Engineer: How does a nanobody grip a surface that mixes aromatic rings, charged side chains and exposed backbone? That is the problem at this site on a plasmid stabilization protein.

Target: MLKYFLHPAAEKELSRIPLKEQGRIIEKLQELCRFSHPLQHQKVIKLGGKEYEEFRLRVGDYRIKFIFRKPSFIFITHVQHRQVGY

Starting nanobody: QVQLQESGGGLVQAGGSLTLSCAVSGLISSIDGLGWFRQAPGKEREFVAAIIEIIDFIYYTDSVKGRFTISRDNAKNTVFLQMNSLKPEDTAVYYCAAVTNFLGGYLTRPESYNYWGQGTQVTVSS

Here is the predicted structure of the unmutated complex.
Amino acid sequence: MLKYFLHPAAEKELSRIPLKEQGRIIEKLQELCRFSHPLQHQKVIKLGGKEYEEFRLRVGDYRIKFIFRKPSFIFITHVQHRQVGY
Amino acid sequence: QVQLQESGGGLVQAGGSLTLSCAVSGLISSIDGLGWFRQAPGKEREFVAAIIEIIDFIYYTDSVKGRFTISRDNAKNTVFLQMNSLKPEDTAVYYCAAVTNFLGGYLTRPESYNYWGQGTQVTVSS
């Protein structure tokens, strides 16, 4: 249903994460792609503040930011660790 | 299911320009992205540029940014690589590639591309 591509910057961010965590993130992206729209996934929220379709998927302590282009394309822009306080 | 055929390679002097073409045929609607790779003797195949039309995304490797331009003519099902300000280090066999893998598109990795052309030689003399 959905397809995803990684921006080269997101590829690099993903490659710096421990291999086990990389696997979990890829598995969750594949799970997301079984839907027809990103907001059908319970761990996806739409981000505000800008006039474009930007979303975030939560996978454990990681946040995957992406752009959705109809009808089915997800463009992954960032893979970042959640910041937990100082 | 998808066939790619490069043309336009040749010998050119440093500072010169060359346009590569890639004719795309077969099941074109299945193509998610198109790109150019190159391989110099004794080196691994390296990413040059890619275009993902449906999301209006174009990306270049740093060494060609500002000198090379990827474009597509959908009416002719052709992808182009305009190469300006050519340097001897641009000497390589250039490959056109297509990706149809929806499970995870690593844009700059050759392993992500399902279909390849035969390659066209570009030689830049000093």

Analyst: It has to cover greasy patches without stranding polar groups. Every structure and outcome here is a model's prediction, untested by experiment. Numbering is sequential along each chain, not an antibody scheme.

Engineer: Take I55T/F57Y/N101D. In CDR2, Ile55 packs against target Arg69 and Phe75, and Phe57 against target His7, Pro8 and Phe75. Asn101 in CDR3 has no stable contact.

Analyst: Predicted binding is reduced, with no reliable pose. Adding hydroxyls to a hydrophobic contact may be costly, but the changes can't be separated.

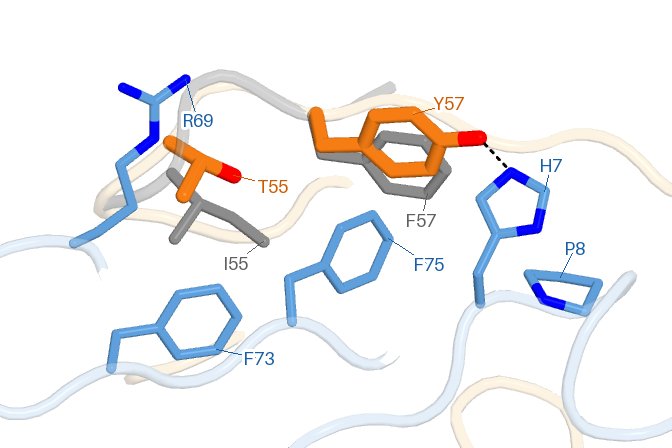
F57Y and I55T near target His7, Pro8, Arg69 and Phe75, with old side chains gray, new ones orange and target residues blue. These views use one predicted model apiece and draw its polar contacts as dashes; the text counts only contacts that most of the models share.

Engineer: And F57P/L103E/Y106K? Besides Phe57, this replaces CDR3's Leu103, which grazes target Tyr4, and Tyr106, which lies against target Leu6, Glu11 and Leu14.

Analyst: Predicted affinity falls sharply, and the model cannot place the binder confidently. Losing two aromatic rings and putting charge beside the target's leucines are plausible causes.

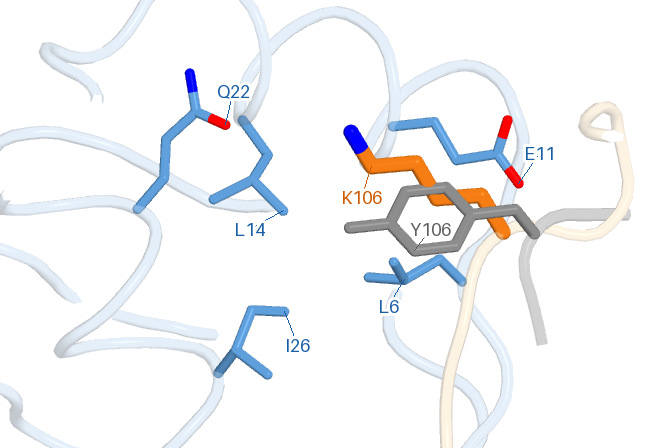
Y106K with target Leu6, Glu11 and Leu14.

Engineer: What about L103S alone, at that light contact with target Tyr4?

Analyst: It is predicted to be neutral. Serine brushes target Lys3 and Tyr4, so leucine's bulk seems dispensable. Binder Asp32 slips off target Phe5, and binder Asp56 loses its salt bridge to target Arg69.

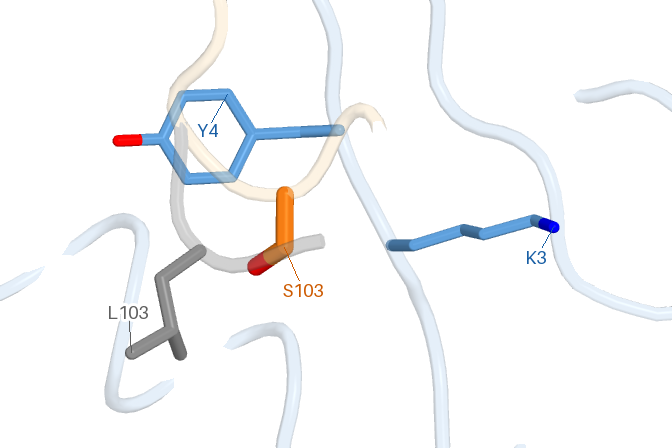
L103S beside target Lys3 and Tyr4.

Engineer: T108L? In CDR3, Thr108 packs on target Pro8 and hydrogen-bonds to target Glu11.

Analyst: Predicted binding is unchanged. Leucine keeps the Pro8 contact but gives up the hydrogen bond, and binder Asp56's bridge goes again. Nonpolar packing may offset the polar losses.

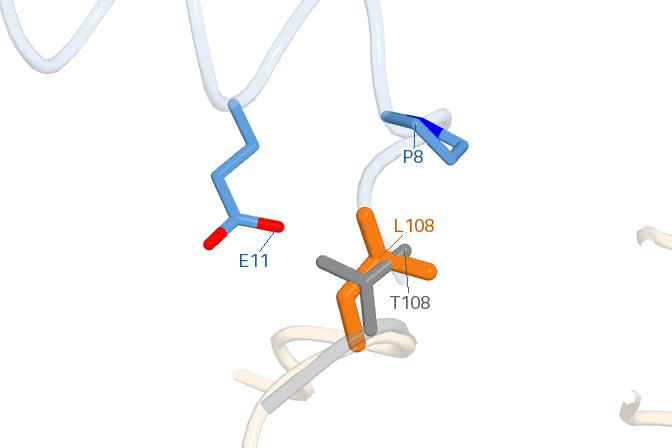
T108L with target Pro8 and Glu11.

Engineer: F57W enlarges the ring that meets target His7, Pro8 and Phe75.

Analyst: That mutant ranks worse and has no dependable pose. As a lone change, it suggests that this spot demands a particular shape, and that being aromatic is not enough.

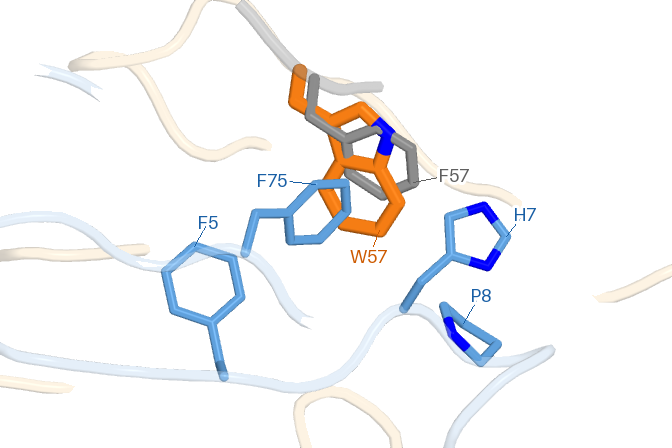
F57W among target Phe5, His7, Pro8 and Phe75.

Engineer: Consider D32H/L107Y/T108N. Asp32 in CDR1 touches target Phe5 and forms a salt bridge with target Lys3. Leu107 and Thr108 each contact target Pro8 and hydrogen-bond to Glu11, Leu107 through its backbone.

Analyst: A large predicted loss, with no trustworthy placement. Histidine removes the negative charge and tyrosine may crowd Pro8, though no single change can be blamed.

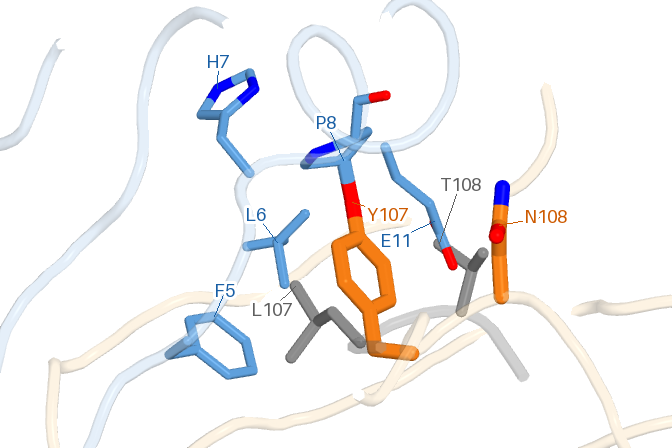
L107Y and T108N near target Pro8 and Glu11.

Engineer: D32K/L103E/G105A? Asp32 pairs with target Lys3, Leu103 skims target Tyr4, and CDR3's Gly105 bonds backbone to backbone with target Leu6.

Analyst: It is predicted to be deleterious, and the pose is uncertain. Lysine facing target Lys3 could be repelled, while alanine could strain the loop.

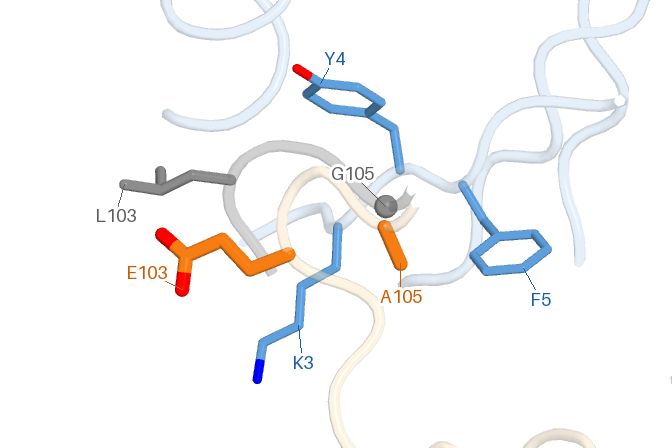
G105A and L103E near target Lys3, Tyr4 and Phe5.

Engineer: F57L/G105K/Y106G alters the ring by target Pro8, the glycine bonded to target Leu6, and the ring by target Leu14.

Analyst: Predicted affinity falls, and no convincing complex emerges. Both rings are gone again, probably taking much of the packing with them.

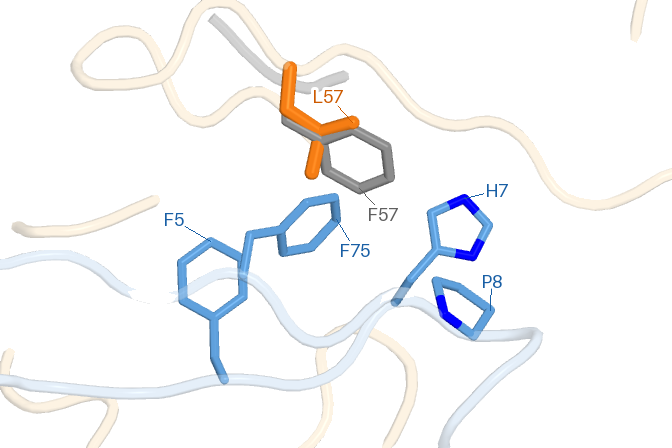
F57L with target His7, Pro8 and Phe75.

Engineer: How about I28T/D32Y/V99I? Ile28 in CDR1 has no lasting contact, Asp32 meets target Lys3 and Phe5, and Val99 in CDR3 just reaches Phe5.

Analyst: This mutant ranks about level with the parent sequence. Tyrosine packs against target Lys3, Phe5 and Phe73, isoleucine settles on Phe5, and Thr28 stays clear. Extra packing may compensate for the salt bridges lost at binder positions 32 and 56.

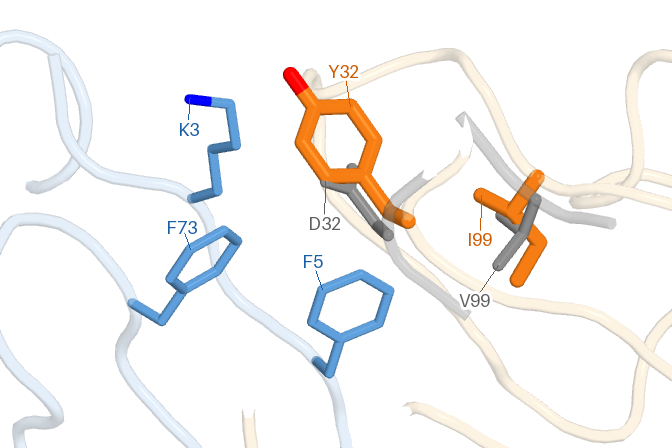
D32Y and V99I around target Lys3, Phe5 and Phe73.

Engineer: Y59F/N101G/R109P? Tyr59 in CDR2 rests on target Pro8, Asn101 has no steady partner, and Arg109 in CDR3 grazes target Glu11.

Analyst: Predicted binding is unchanged. Phenylalanine touches target His7 as well as Pro8, glycine stays clear, and proline still grazes Glu11. Binder Asp32 packs less on target Lys3, and Asp56's bridge disappears. Tyr59's hydroxyl seems unnecessary in this setting.

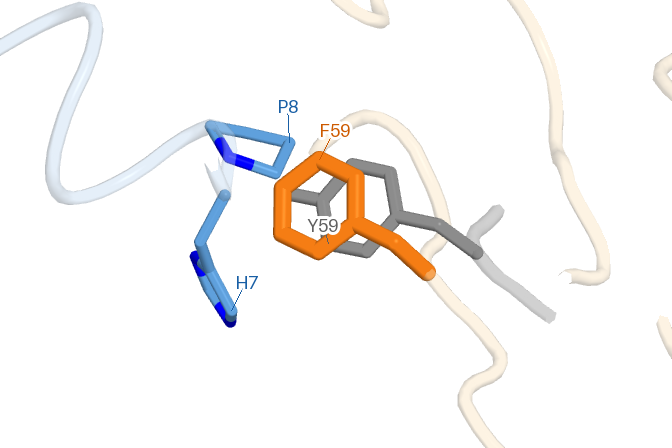
Y59F beside target His7 and Pro8.

Engineer: I58T changes a CDR2 residue with no consistent target contact.

Analyst: The prediction is neutral, probably because threonine stays off the target too. Binder Ile54 gains contact with target Arg69 as Asp56 loses it. The starting design remains the parent sequence.

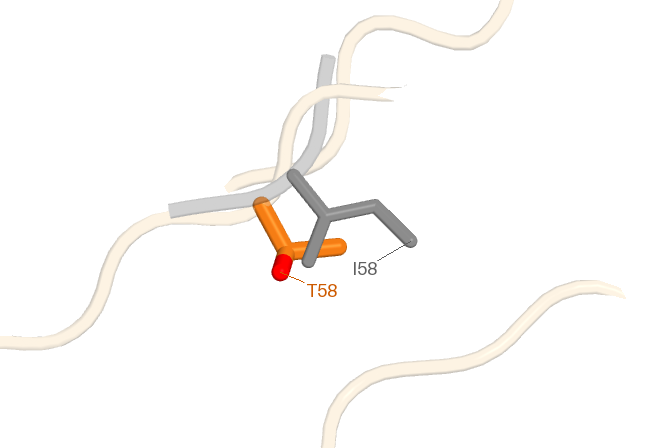
I58T, with no target residue close enough to draw.

Engineer: G33A? That CDR1 glycine also lacks a steady contact.

Analyst: Predicted binding is improved, and this becomes the parent sequence. The new methyl packs on target Phe5, probably filling a small gap. Binder Ile52 gains target Phe75, and Thr108 packs against target Glu11. Binder Asp32's Phe5 contact and Asp56's bridge are lost, so neither looks essential.

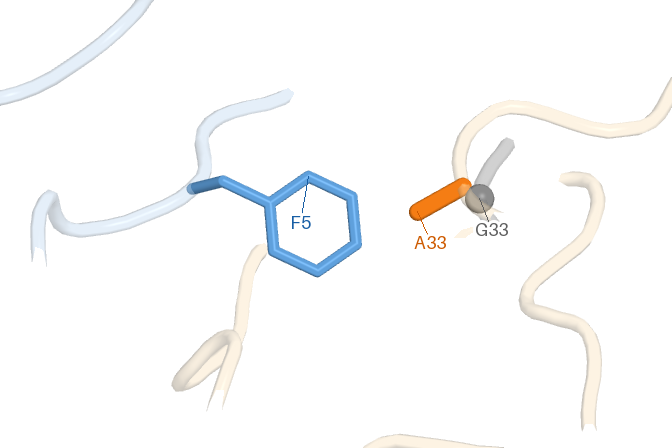
G33A against target Phe5.

Engineer: From there, I54F/V99W/F102W. Ile54 in CDR2 packs on target Arg69 and Phe73, with a backbone hydrogen bond to Arg69. Val99 now packs on target Phe5, and Phe102 in CDR3 brushes target Lys3.

Analyst: It ranks far worse, without a credible pose. Every replacement is larger, so crowding is a reasonable guess, though its location is unclear.

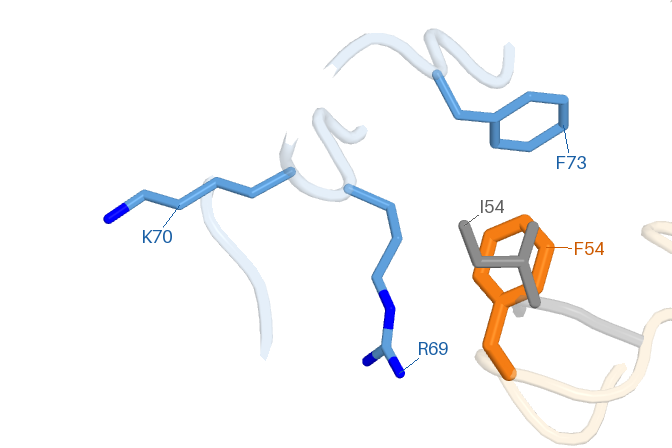
I54F near target Arg69, Lys70 and Phe73.

Engineer: I55M/Y59F/G105L? Ile55 now spans target Arg69, Phe73 and Phe75. Tyr59 touches target Pro8, and Gly105 pairs with the backbone of target Tyr4 and Leu6.

Analyst: Predicted affinity falls. Methionine keeps the same partners, Phe59 adds target His7 and Phe75, and Leu105 keeps the backbone bonds while reaching target Phe5, as binder Asp32 does again. However, binder Phe57 loses His7 and Pro8, and Val99 loses Phe5. The new side chains may displace useful neighbours.

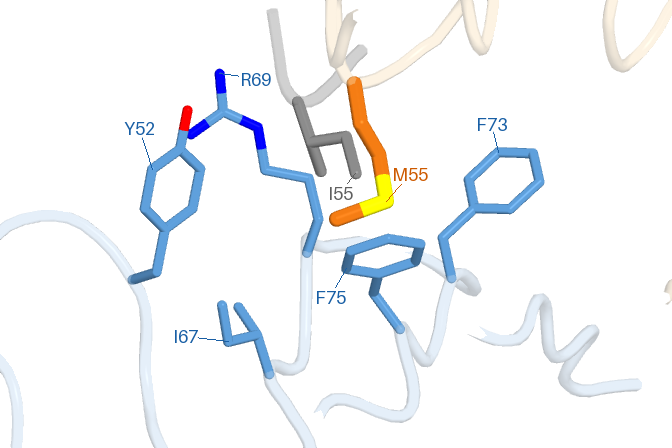
I55M with target Arg69, Phe73 and Phe75.

Engineer: V99I/F102P/Y106F? Val99 sits on target Phe5, Phe102 skims target Lys3, and Tyr106 contacts target Leu6, Glu11 and Leu14.

Analyst: A predicted gain, and all three changes enter the parent sequence. Isoleucine holds Phe5, which binder Asp32 regains, and proline lightly touches target Leu2 and Lys3. Phe106 keeps its partners and adds target Ile26. Dropping the hydroxyl may suit that greasy patch, and proline may stiffen the loop, but neither is tested alone.

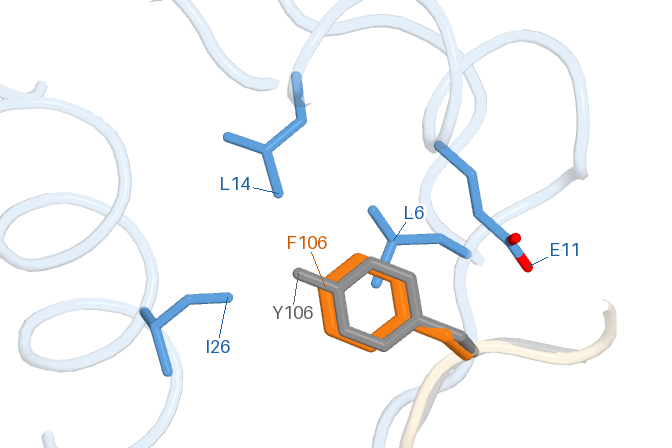
Y106F among target Leu6, Glu11, Leu14 and Ile26.

Engineer: I55Y puts a ring where isoleucine meets target Arg69, Phe73 and Phe75.

Analyst: Predicted binding is reduced. Tyrosine touches the same residues, so the contacts don't explain the loss. Isoleucine's branched shape may simply fit better.

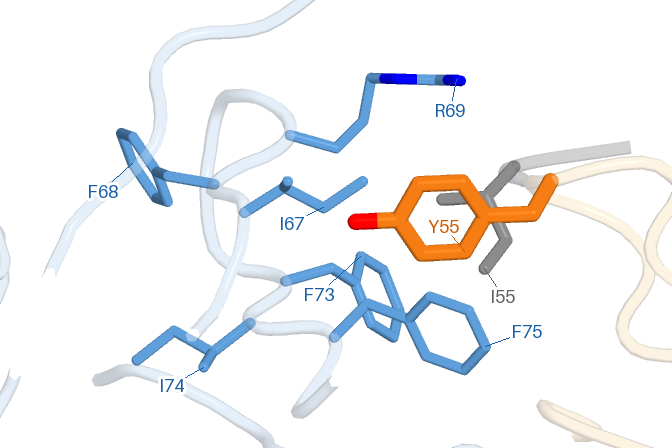
I55Y near target Arg69, Phe73 and Phe75.

Engineer: And I31V/E53K/T108L? Ile31 in CDR1 and Glu53 in CDR2 have no steady contacts. Thr108 packs on target Pro8 and Glu11, bonding to Glu11 through both side chain and backbone.

Analyst: Predicted affinity rises, and these changes are kept. Leucine loses the side-chain bond, retains the other contacts and reaches target Lys12. Binder Tyr59 now hydrogen-bonds to Lys12, and binder Arg109 forms a salt bridge with Glu11. Val31 and Lys53 stay off the target. Since T108L alone was neutral earlier, the gain may depend on its companions or the altered parent sequence.

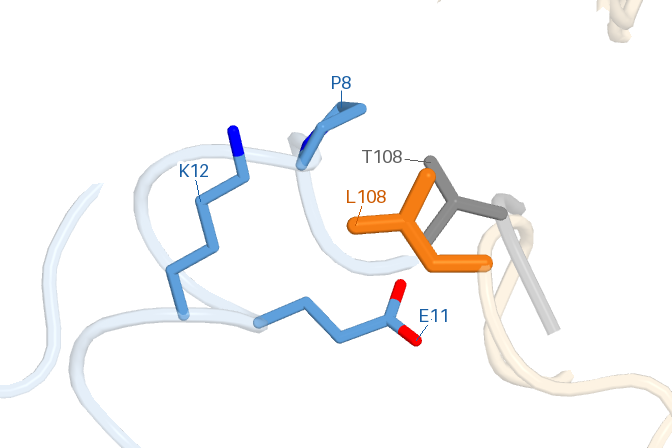
T108L with target Pro8, Glu11 and Lys12.

Engineer: Which design comes out best overall?

Analyst: That one, carrying I31V/G33A/E53K/V99I/F102P/Y106F/T108L. It ranks far better than the start, although its predicted interface is only moderately confident.

Final nanobody: QVQLQESGGGLVQAGGSLTLSCAVSGLISSVDALGWFRQAPGKEREFVAAIIKIIDFIYYTDSVKGRFTISRDNAKNTVFLQMNSLKPEDTAVYYCAAITNPLGGFLLRPESYNYWGQGTQVTVSS

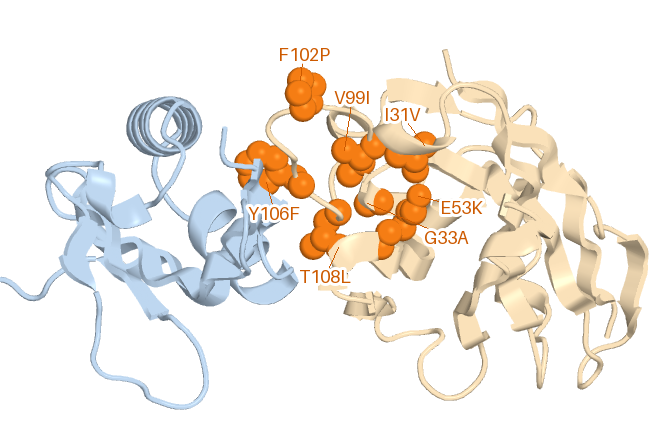
The final complex, with the target pale blue, the binder pale orange and side chains that differ from the start as orange spheres.

Engineer: So what does this target want?

Analyst: The predictions favor closely fitted hydrophobic side chains. Binder Ala33, Ile52 and Ile99 cover target Phe5, while Ile54 and Ile55 cover the patch around target Phe73. Binder Phe57 suits target His7, Pro8 and Phe75, and Phe106 lies against target Leu6, Leu14 and Ile26, with Leu107 and Leu108 over Pro8.

Polar contacts complete the modelled interface: binder Gly105 pairs with the target backbone, the backbone of binder residues 107 to 109 bonds to target Glu11, and binder Asp32 and Arg109 meet target Lys3 and Glu11 respectively. Binder positions 58 and 103 tolerate small polar residues, and Asp56's bridge appears expendable.

The predictions argue against larger rings at binder positions 55 and 57. Less directly, because those changes come in groups, they discourage replacing Gly105, removing the ring at 106, or enlarging several interface residues at once.